Interviewer: The target is the glycerol operon regulatory protein from Nonomuraea: MSHVQSVSKAACVLRTLAGTQRPLSVRELAGRTGIPRSTVHALCTTMCHEGLVEAEPGEGYRLGTLGRRLTPR

The starting nanobody, numbered sequentially along its chain, is: QVQLQESGGGLVQAGGSLRLSCAASGRISGNVIIGWFRQAPGKEREFVAAISWSSGRAKYVDSVKGRFTISRDNSKNTVYLEMNSLKPEDTAVYYCGAIEAAHYTDDWLEGFVYWGQGTQVTVSS

Designer: All structures and binding effects here come from computation, not measurement.

Interviewer: Binder I33 rests on target P57, and binder Y104 on target A55 and Y61. Does I33Y/Y104F improve binding, or is it a liability?

Designer: It's a predicted liability, so the starting design remains the incumbent. The variant has no reliable pose, and this pair alone can't show which change is responsible.

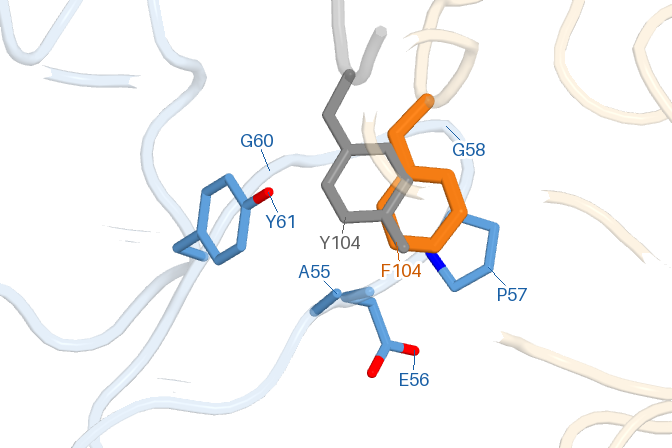
Y104F is shown with the old side chain in gray, the new in orange, and target residues, including A55 and Y61, in blue. The close-ups each come from a single predicted structure, whose polar contacts are dashed; some don't hold up in repeat predictions, and the text doesn't count them.

Interviewer: Binder S52 hydrogen-bonds to the target's A55 backbone and touches its P57, while binder S54 grazes target C48, E54 and A55. Is S52K/S54G harmful or helpful?

Designer: Harmful, the prediction suggests. No clear pose emerges. Lysine may be too long for serine's place, or glycine may loosen the loop.

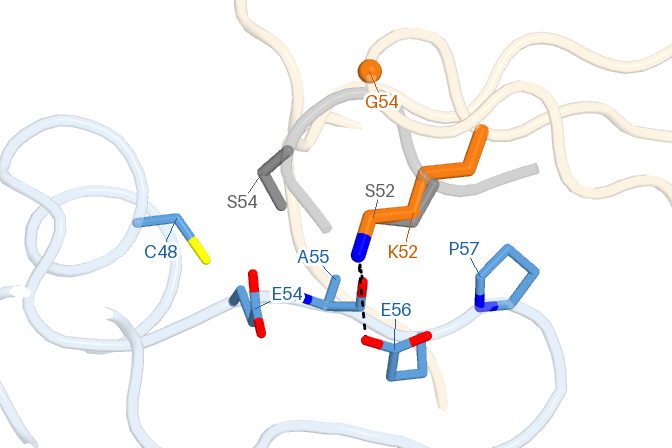
S52K/S54G is shown with target C48, E54, A55 and P57.

Interviewer: S52G/Y104G removes two side chains that meet target A55. Claim: this variant and the incumbent bind about equally. True or false?

Designer: True, about equally in the prediction, so the incumbent stays. With the pose uncertain, contacts can't explain this tolerance.

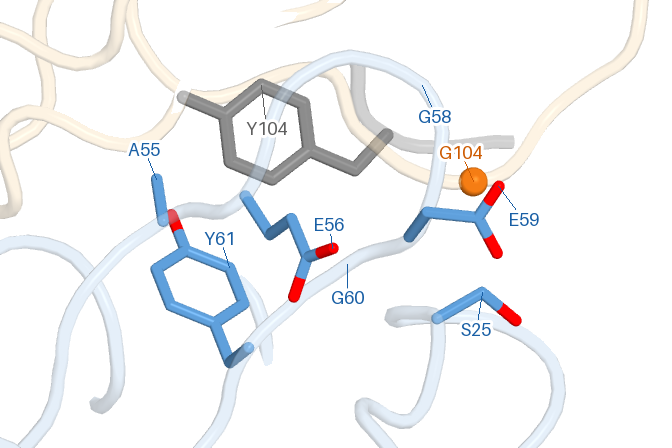
Y104G is shown with target A55, G60 and Y61.

Interviewer: S52V/S54R replaces both serines beside target A55. Is binding preserved?

Designer: No, predicted binding is reduced. There is no dependable pose, though a branched valine or a long arginine might crowd the target's strand.

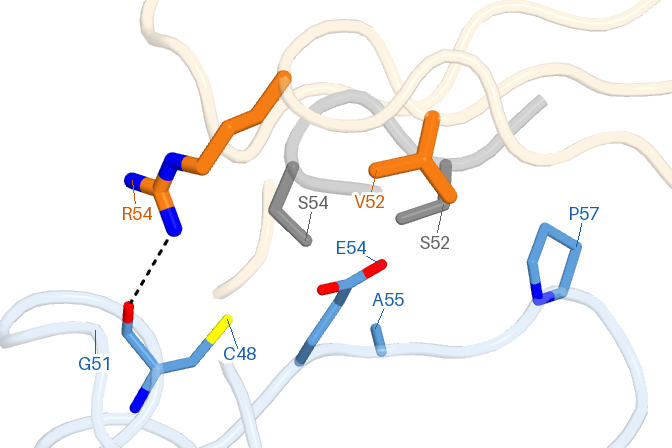
S52V/S54R is shown with target C48, E54 and A55.

Interviewer: Binder S55 lies against target E54, near binder S52's bond to target A55. What does S52A/S55A do to affinity?

Designer: It leaves predicted affinity about where it was, and isn't kept. The pose is unresolved, but small side chains seem acceptable here even without hydroxyls.

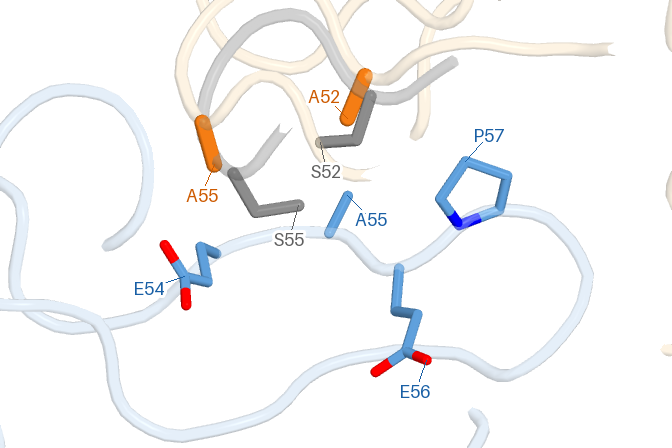
S52A/S55A is shown with target E54 through P57.

Interviewer: S52A/Y104F takes the hydroxyls off two residues touching target A55. Is it an upgrade?

Designer: No, more of a predicted sidegrade, and the incumbent holds. Binder A52 still touches target P57 but loses the backbone bond, and binder F104 shifts to target E56 and G60. Binder N31 gains hydrogen bonds to target T45 and Y61, which may compensate.

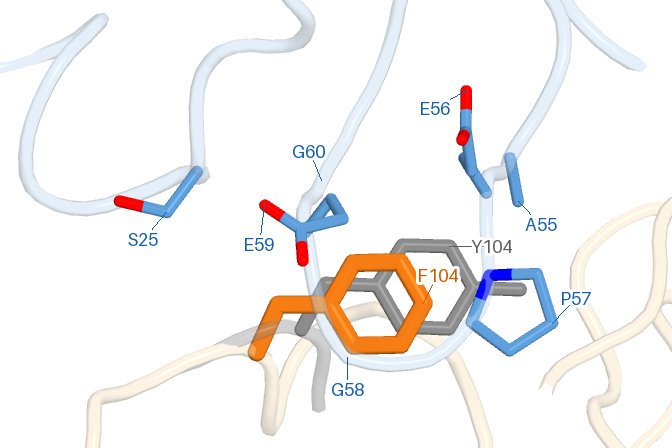
Y104F is shown with target A55, E56 and G60.

Interviewer: Binder K59 lies along target P57 and G58 and forms a salt bridge with target E59. Does K59S improve binding, or is it a liability?

Designer: It's a liability, as modelled, with no trustworthy pose. Serine probably lacks both the reach and the positive charge that suit this acidic spot.

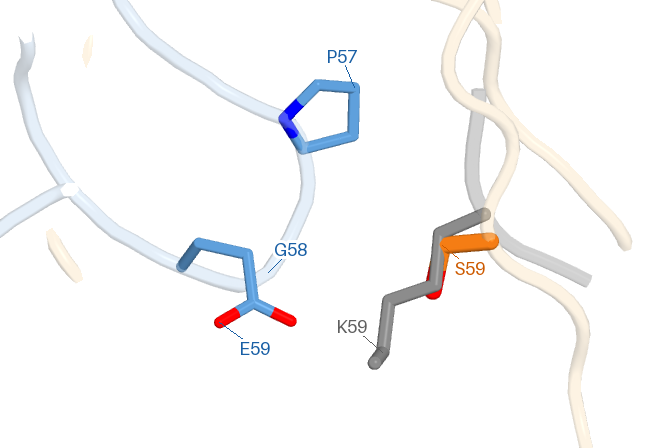
K59S is shown with target P57, G58 and E59.

Interviewer: I33Y alone changes the isoleucine resting on target P57. Is it harmful or helpful?

Designer: Apparently harmful to predicted binding. The pose is uncertain, but tyrosine may be too bulky against the proline. That could also account for the I33Y/Y104F result.

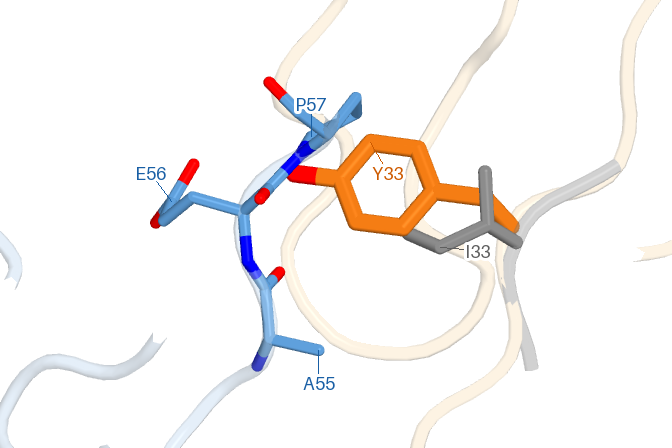
I33Y is laid onto the earlier design's pose, beside target A55, E56 and P57.

Interviewer: Binder R57 forms a salt bridge with target E56 but sits near the like charge of target R62. Claim: R57Y and the incumbent bind about equally. True or false?

Designer: False; the variant is predicted to bind far better and becomes the incumbent. Binder Y57 lies across target E56, P57 and E59, hydrogen-bonding to the last. Binder S55 gains a hydrogen bond to target E56, binder S54 meets target E54, and binder A50 replaces S52 against target P57. Broader packing and relief from charge repulsion may both contribute.

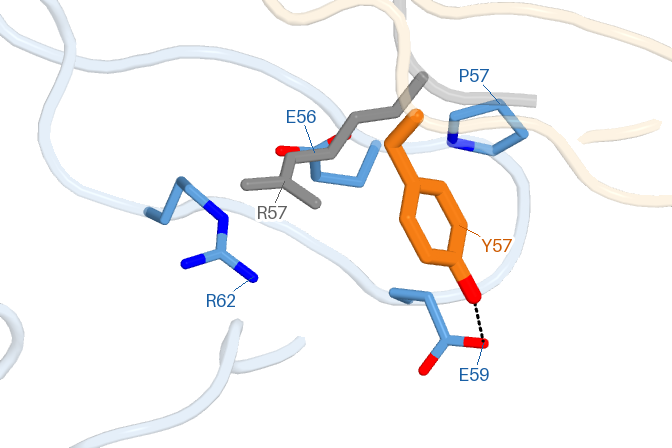
R57Y is shown with target E56, P57, E59 and R62.

Interviewer: Binder L109 has no lasting contact with the target. Is binding preserved in L109E?

Designer: No, computed binding is reduced. Glutamate makes no stable contact either, so the interface offers no direct explanation.

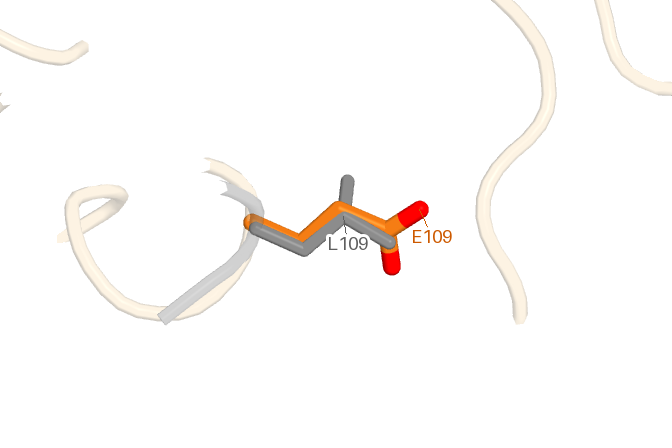
L109E is shown with no target residue near enough to draw.

Interviewer: Binder S55 now hydrogen-bonds to target E56. What does S55L do to affinity?

Designer: It reduces predicted affinity sharply and leaves no clear pose. Leucine can't make that bond, but since alanine was tolerated in an earlier pair, bulk may matter too.

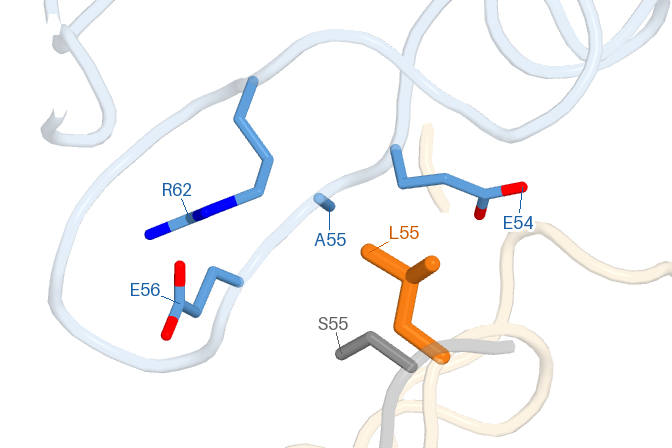
S55L is shown with target E54, E56 and R62.

Interviewer: Binder S52 still bonds to the target's A55 backbone. Is S52W an upgrade?

Designer: No, a large predicted downgrade, without a reliable pose. Tryptophan probably can't fit where the loop approaches the target's backbone so closely.

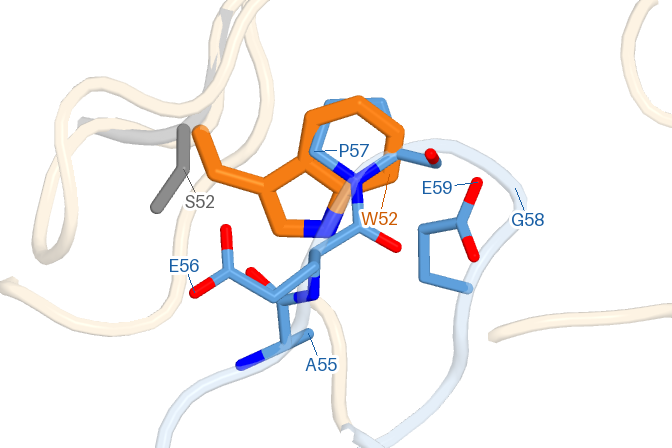
S52W is laid onto the earlier design's pose, beside target A55 through E59.

Interviewer: Binder Y57 covers target E56, P57 and E59, while binder E100 has no consistent target contact. Does Y57R/E100D improve binding, or is it a liability?

Designer: It improves predicted binding and becomes the incumbent. Binder R57 regains its salt bridge to target E56 and touches target R62 despite their like charges, while binder K59 leaves target G58. This variant differs from the start only by E100D, so that change accounts for the gain over the start. Binder D100 has no consistent target contact either; the shorter side chain may help shape the CDR3 loop.

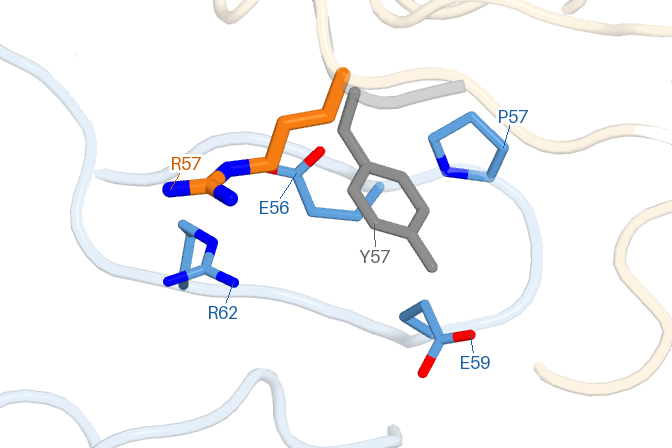
Y57R is shown with target E56, P57, E59 and R62.

Interviewer: Binder Y104 now sits against target A55, G60 and Y61, bonding to the target's E56 and G60 backbones and, through its own backbone, to target H41. Binder W108 covers target P57 and G58. Is Y104L/W108I harmful or helpful?

Designer: Very harmful, by the prediction, with no convincing pose. Smaller aliphatic side chains probably can't replace the broad rings, though neither change can be blamed alone.

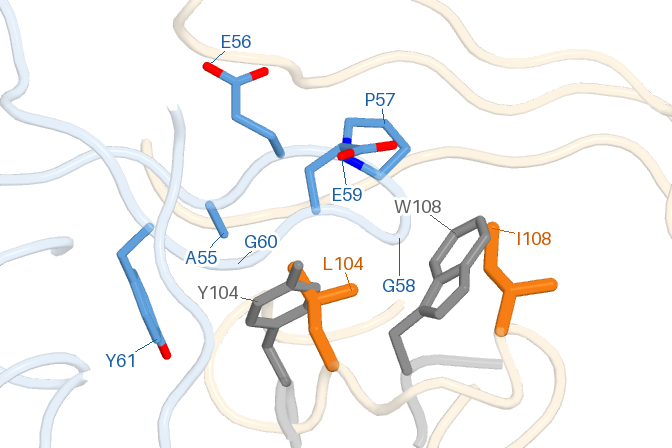
Y104L/W108I is laid onto the earlier design's pose, beside target A55 through Y61.

Interviewer: Binder D107 makes no sustained target contact. Claim: D107N and the incumbent bind about equally. True or false?

Designer: False; the variant is predicted to bind far worse. Binder N107 doesn't engage the target either. Elsewhere, binder V32 loses target C48 and A55, and binder A50 loses target P57, while binder N31 and S52 pick up target C48 and P57 respectively. The aspartate may support the loop arrangement indirectly.

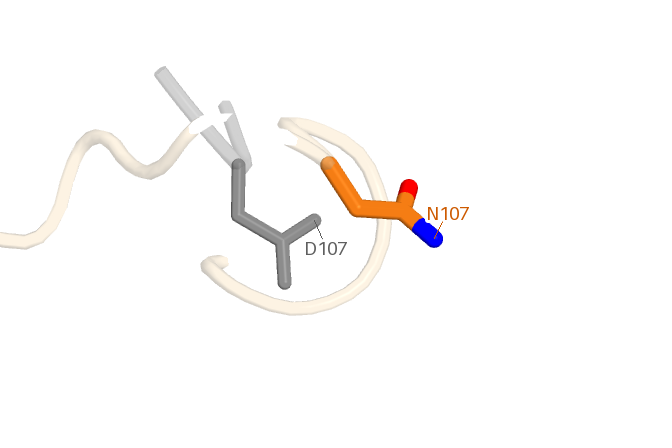
D107N is shown with no target residue near enough to draw.

Interviewer: Binder N31 touched target C48 at the start but has no regular target partner in the incumbent. Is binding preserved in N31L?

Designer: Preserved and improved, as computed, so N31L joins E100D in the incumbent. Leucine finds no regular partner either, and contacts don't explain the gain.

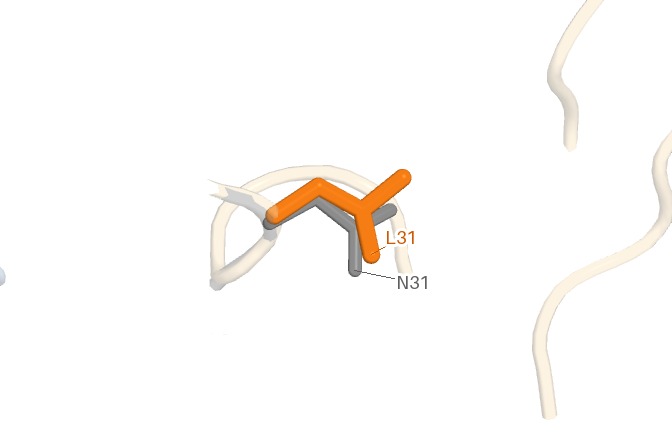
N31L is shown with no target residue near enough to draw.

Interviewer: Binder S55 bonds to target E56, and binder D106 bonds to the backbones of target V26 and R27 while touching the valine. What does S55Q/D106E do to affinity?

Designer: It greatly reduces predicted affinity. Binder Q55 trades its bond for contact with target E54 and R62, and binder E106 holds only target R27. Binder Y104 gains a bond to the target's G58 backbone but loses target H41, and binder S52 loses its bond to target A55. Extra length at either position may push the partners out of register.

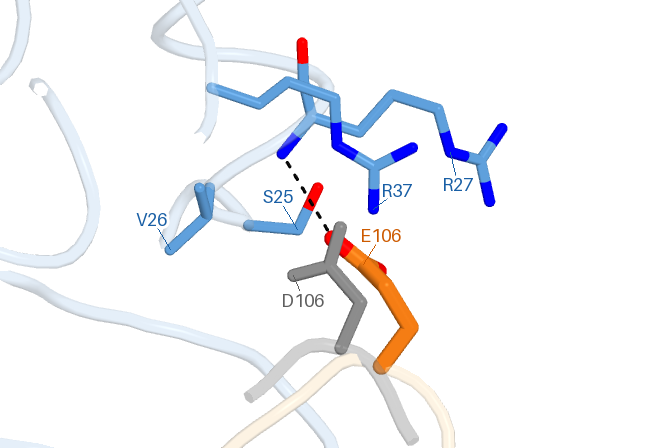
D106E is shown with target S25, V26, R27 and R37.

Interviewer: Which design is best overall?

Designer: The one carrying N31L/E100D, predicted to bind far better than the start, with a confidently modelled interface: QVQLQESGGGLVQAGGSLRLSCAASGRISGLVIIGWFRQAPGKEREFVAAISWSSGRAKYVDSVKGRFTISRDNSKNTVYLEMNSLKPEDTAVYYCGAIDAAHYTDDWLEGFVYWGQGTQVTVSS

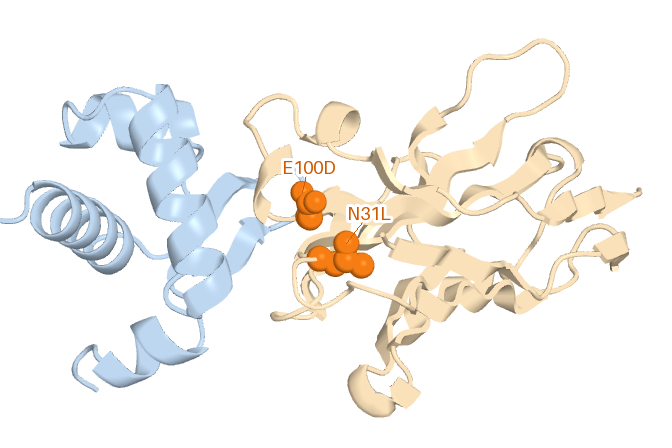
The final complex has the target in pale blue, the binder in pale orange, and the N31L/E100D side chains as orange spheres.

Interviewer: What does this target want from a binder?

Designer: The predictions favor a close fit along the target's stretch from E54 to R62. Binder I33, A50 and W108 surround target P57 with nonpolar surface, and positive binder K59 pairs with target E59. Binder position 57 accepts arginine for a salt bridge to target E56, although tyrosine does far better in the starting background.

They favor small residues at binder 52, 54 and 55, where serines hydrogen-bond to target A55, E54 and E56 respectively. In CDR3, binder D106 reaches the target's V26 and R27 backbones, and binder Y104 packs and bonds widely, though early paired variants tolerate its replacement. Away from direct contact, they prefer binder L31, D100, D107 and L109.

They disfavor bulk at binder 33, 52 and 55, losing the lysine at 59, replacing the rings at 104 and 108 together, and lengthening 55 and 106 together.